Q: The target is the type III secretion chaperone SycE from Parachlamydia, and the binder is a nanobody.

Target sequence: MLDNHMKRLAAELELENSMTTETPGVYAFPLSEDIKIYILTISEGIYFECAFAPCPSTRQEELFTQLLLANLFGQGTRGATLGLSEEGKLVKLSQLLENKEDYQLFKNNLEDFINSVDFWSEETLTYNK

Starting nanobody: QVQLVESGGGVVQPGRSLRLSCAASGFDVSSSDMGWYRQAPGKQRELVASISRLIGTTNYADSVKGRFTISRDNSKNTMYLQMNSLKPEDTAVYYCATLRMGMDGGLRADHWGQGTQVTVSS

How does this design sit on the target?

A: Every structure and outcome here is predicted by computation, with no binding measurements behind it. Residues are numbered sequentially along each chain, not by an antibody scheme.

In the binder's CDR2 loop, Ser52 hydrogen-bonds to target Glu111, while Arg53 forms a salt bridge with target Asp118 and a hydrogen bond to the backbone of target Leu31. Binder Leu54 rests on target Phe29 and Leu31, and binder Ile55 on target Phe29, Leu110, Glu111 and Ile114. From CDR3, Arg100 pairs with target Glu122, Met101 lies against target Asn115, and Met103 against target Phe119.

Q: The first round puts tryptophan in place of Asp33, glycine in place of Ser52 and tyrosine in place of Ile55. What happens?

A: The modelled interface deteriorates. Binder Asp33, in CDR1, only grazes target Asn115, but the other mutations remove the hydroxyl that bonds to target Glu111 and bring a large ring to the patch around target Phe29. The variant cannot be placed reliably, and no single mutation can be blamed.

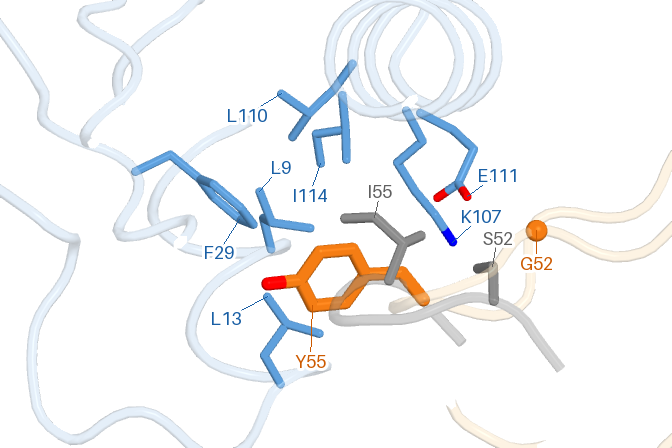
Tyrosine in place of Ile55 and glycine in place of Ser52, with old side chains gray, new ones orange, and target residues including Phe29 and Glu111 blue. The close-ups each come from a single predicted structure, whose polar contacts are dashed; some don't hold up in repeat predictions, and the text doesn't count them.

Q: What about arginine in place of Ile55, alone?

A: This also makes the modelled interface deteriorate. Isoleucine lies against the nonpolar side chains of target Phe29, Leu110 and Ile114, whereas the arginine variant has no dependable placement. A long, charged side chain probably suits that patch poorly.

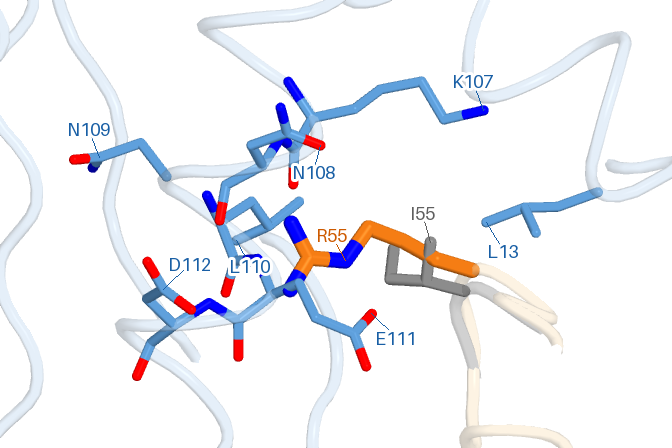
Arginine in place of Ile55, overlaid on the earlier design's pose, near target Lys107, Leu110 and Glu111.

Q: And glutamate in place of Arg53?

A: Again the modelled interface deteriorates, so the starting design stays. The predicted arrangement is too uncertain to read, but reversing the charge presumably turns the salt bridge with target Asp118 into a repulsion.

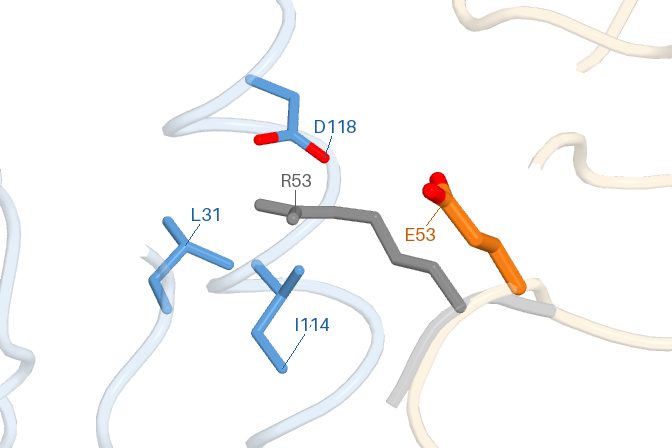
Glutamate in place of Arg53, with target Leu31, Ile114 and Asp118.

Q: What does leucine in place of Ile55 do?

A: The modelled interface improves greatly, making this the best design so far. Leucine touches the same target residues as isoleucine. Elsewhere, binder Leu54 gains contact with target Ile114 and binder Met101 with target Ser116, although binder Asp33 now sits near the like charge of target Glu111. Leucine branches farther from the backbone, which may let the loop settle better, but the contacts hardly explain so large a gain.

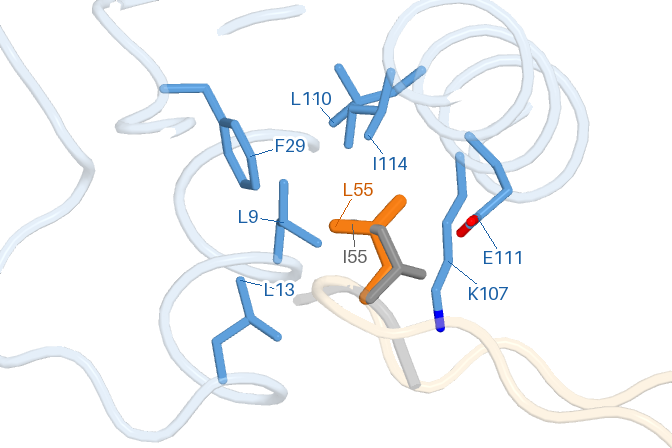
Leucine in place of Ile55, among target Phe29, Leu110, Glu111 and Ile114.

Q: With that leucine kept, how does tyrosine in place of Arg100 fare?

A: The modelled interface deteriorates sharply. Neutral tyrosine cannot reproduce the salt bridge to target Glu122, and the binder is left without a trustworthy position. That suggests the charge pair is an important anchor.

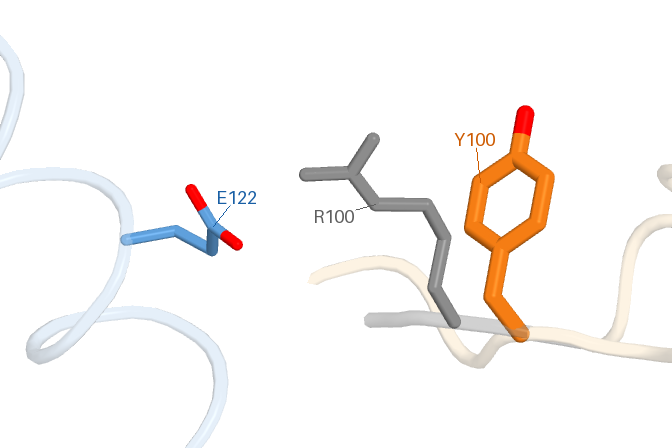
Tyrosine in place of Arg100, with target Glu122.

Q: And lysine in place of Arg53?

A: Compared with the best design so far, the modelled interface deteriorates. Lysine keeps the salt bridge to target Asp118 and even adds a hydrogen bond to target Asn115, so the contacts do not account for the loss. Arginine's broader charged group may simply fit better.

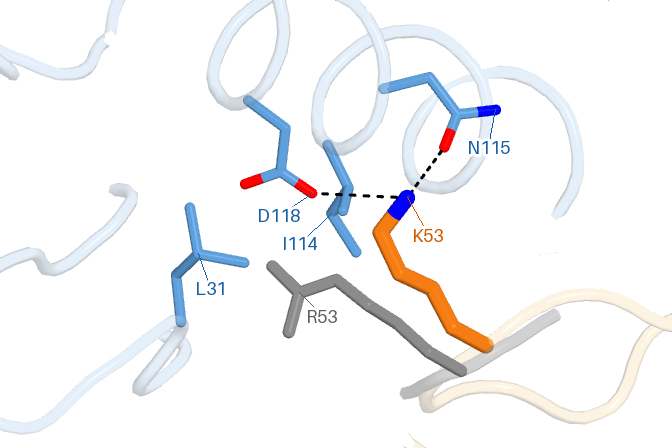
Lysine in place of Arg53, near target Asn115 and Asp118.

Q: What about lysine in place of Arg100?

A: Here the modelled interface improves, and the mutation is carried forward. Both side chains form the salt bridge with target Glu122, leaving lysine's advantage unexplained. Together with the tyrosine result, this points to a need for positive charge.

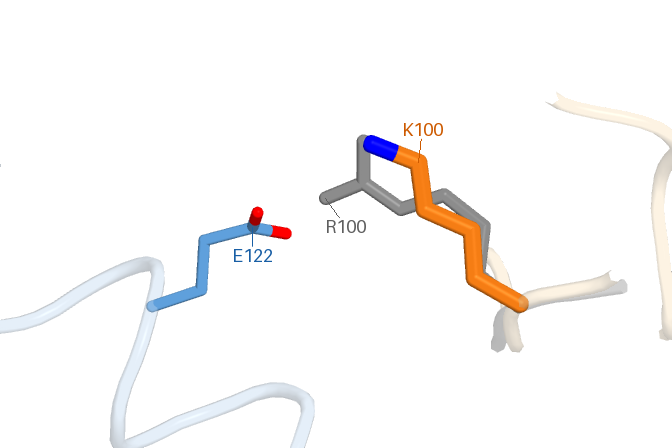
Lysine in place of Arg100, with target Glu122.

Q: The next round has phenylalanine in place of Met101. What follows?

A: The modelled interface deteriorates. In the best design so far, methionine stretches across target Gly76, Arg78, Asn115, Ser116 and Phe119, and of these phenylalanine retains only Arg78 and Asn115. A rigid ring may be hard to accommodate where a flexible chain fits.

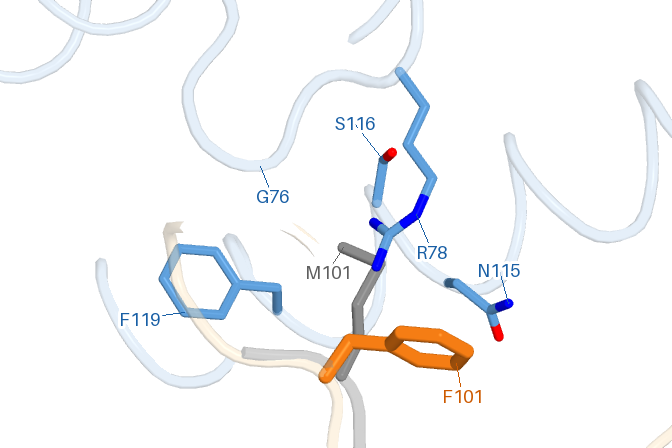
Phenylalanine in place of Met101, with target Gly76, Arg78, Asn115, Ser116 and Phe119.

Q: How about arginine in place of Ser52?

A: That brings a large deterioration in the modelled interface. Serine hydrogen-bonds to target Glu111, and although arginine could in principle pair with that acid, no convincing arrangement emerges. There is probably too little room for it.

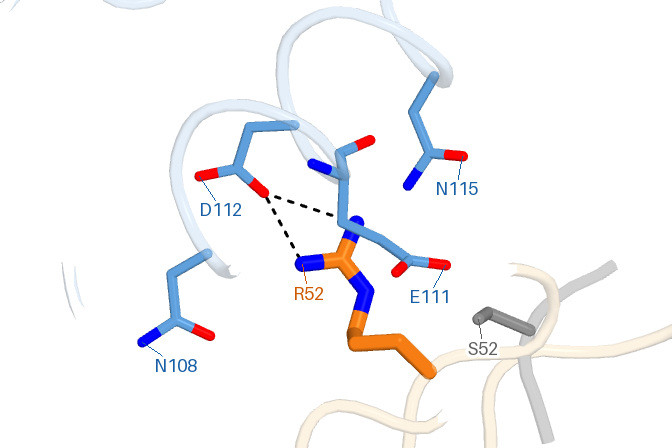
Arginine in place of Ser52, near target Asn108, Glu111 and Asp112.

Q: And alanine in place of Gly102?

A: The modelled interface is essentially unchanged, so glycine stays. Either residue only brushes target Phe119, and the extra methyl group seems to matter little.

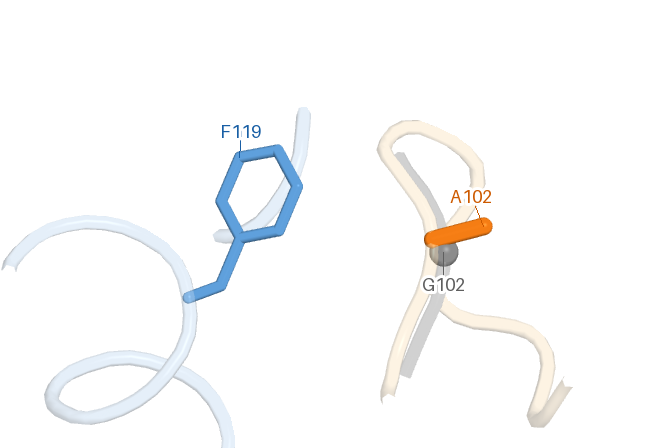
Alanine in place of Gly102, beside target Phe119.

Q: What comes of threonine in place of Met101?

A: The modelled interface holds about level, and methionine is retained. Of methionine's partners, threonine keeps only target Asn115, while binder Lys100 gains packing against target Glu122. Since shedding those contacts costs so little here, phenylalanine's trouble is more likely its bulk or shape.

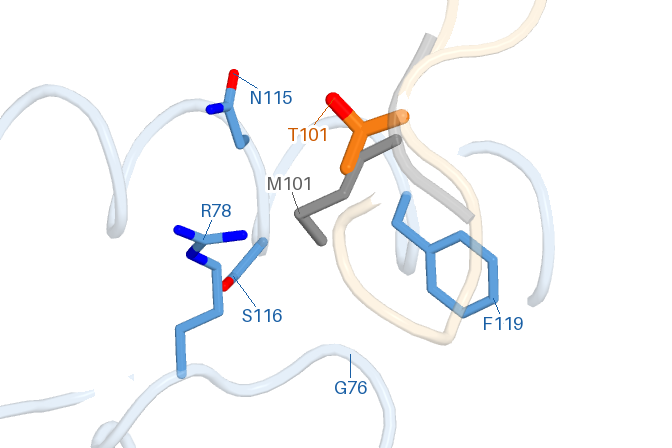
Threonine in place of Met101, with target Arg78, Asn115 and Phe119.

Q: What about arginine in place of Met103?

A: With this mutation the modelled interface improves, and it joins the best design so far. Like methionine, arginine lies along target Gln75 and Phe119 and makes a backbone-to-backbone hydrogen bond with target Gly76. It adds a hydrogen bond to target Gln75 and a salt bridge to target Glu123, though binder Met101 loses touch with target Phe119. Arginine's hydrocarbon stem plausibly stands in for methionine while its tip reaches polar partners.

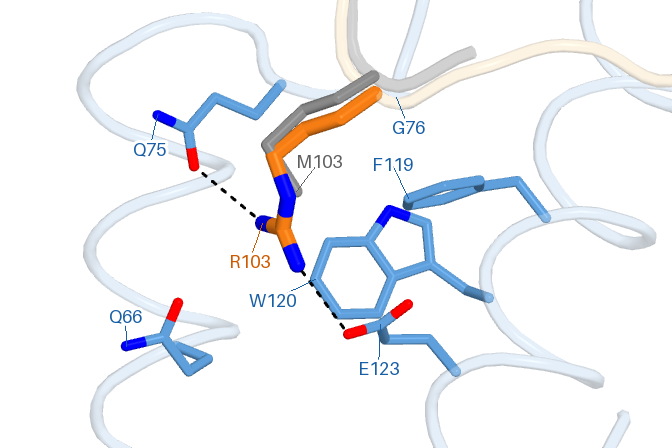
Arginine in place of Met103, with target Gln75, Gly76, Phe119 and Glu123.

Q: And asparagine in place of Thr57?

A: The modelled interface deteriorates. Threonine's hydrogen bond to target Glu111 gives way to one with target Lys107, apparently a poor trade.

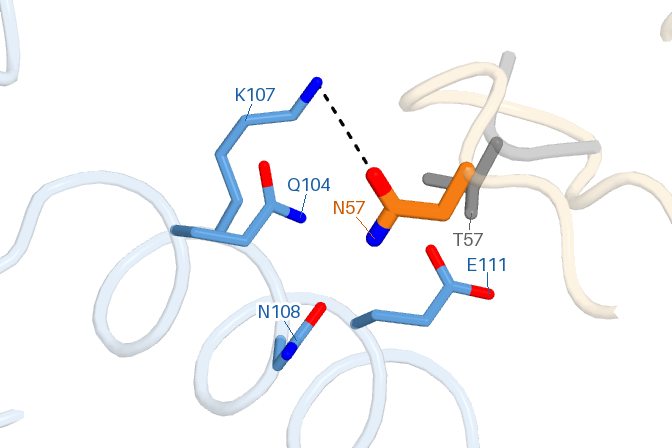
Asparagine in place of Thr57, near target Lys107 and Glu111.

Q: Another round combines asparagine in place of Asp33, asparagine in place of Thr57 and alanine in place of Gly102. How does it go?

A: Together they improve the modelled interface, and all are kept. Binder Asn33 hydrogen-bonds to target Asn115, and aspartate's negative charge near target Glu111 is gone. Binder Asn57 now bonds to target Glu111 and to both the side chain and backbone of target Lys107, which it also leans against. Binder Ala102 merely skims target Gly76 and Phe119.

Nearby, binder Ser52 exchanges its hydrogen bond to target Glu111 for packing, binder Leu55 reaches target Leu9, and binder Leu54 leaves target Ile114. Relieving the repulsion may let Asn57 sit differently than it does as a lone mutation, but this round cannot apportion the credit.

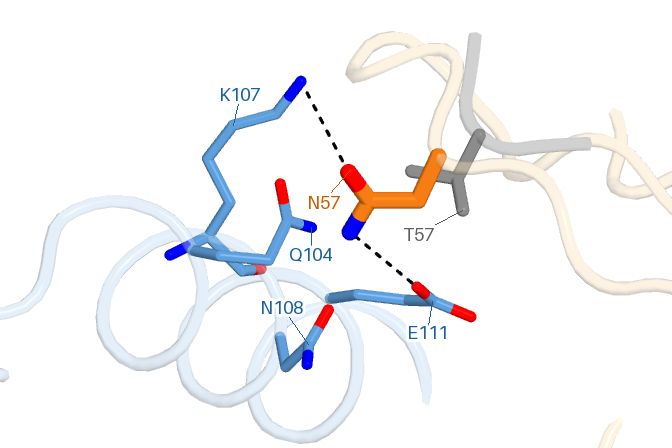
Asparagine in place of Thr57 in the combined variant, with target Gln104, Lys107, Asn108 and Glu111.

Q: What does threonine in place of Leu55 do?

A: It makes the modelled interface deteriorate. Threonine gives up target Leu9, Phe29, Leu110 and Ile114, lying instead against target Lys107, Asn108 and Glu111 and hydrogen-bonding to that glutamate. Its neighbours rearrange too: binder Leu54 swaps target Leu31 for Leu13, binder Ser52 and Arg53 gain hydrogen bonds, and binder Asn57 loses its bond to the side chain of target Lys107. The new polar contacts seem not to repay the lost hydrophobic packing.

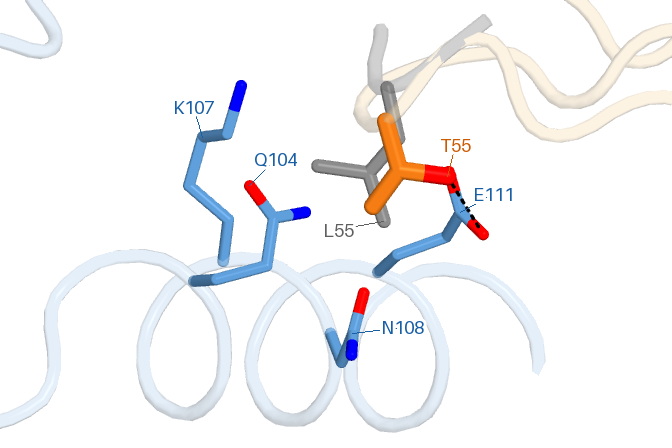
Threonine in place of Leu55, with the old binder overlaid on the new pose, near target Lys107, Asn108 and Glu111.

Q: Which design comes out best overall?

A: The one carrying Asn33, Leu55, Asn57, Lys100, Ala102 and Arg103. Its modelled interface is greatly improved over the start and is predicted with confidence.

Final sequence: QVQLVESGGGVVQPGRSLRLSCAASGFDVSSSNMGWYRQAPGKQRELVASISRLLGNTNYADSVKGRFTISRDNSKNTMYLQMNSLKPEDTAVYYCATLKMARDGGLRADHWGQGTQVTVSS

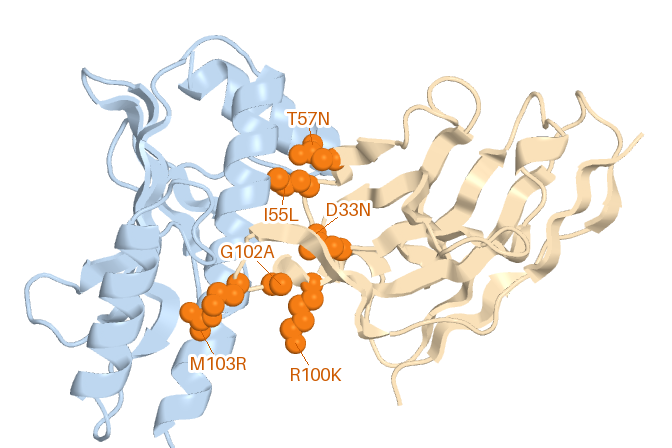
The whole final complex, with the target pale blue, the binder pale orange, and side chains that differ from the start as orange spheres.

Q: So what does this target want from a binder?

A: The predictions favor a hydrophobic contact backed by positive charges. Leucines at binder positions 54 and 55 cover target Leu9, Phe29, Leu31, Leu110 and Ile114. Binder Arg53, Lys100 and Arg103 meet target Asp118, Glu122 and Glu123 respectively, with arginine preferred over lysine at 53 and the reverse at 100. Around target Glu111, they favor a small serine at binder position 52 and neutral asparagines at 33 and 57, though those asparagines are supported only in combination, alongside Ala102. Binder position 101 accepts methionine or threonine.

On the binder, the predictions argue against charged or polar side chains at 55, an acid at 53, losing the positive charge at 100, and bulky residues such as arginine at 52 or phenylalanine at 101.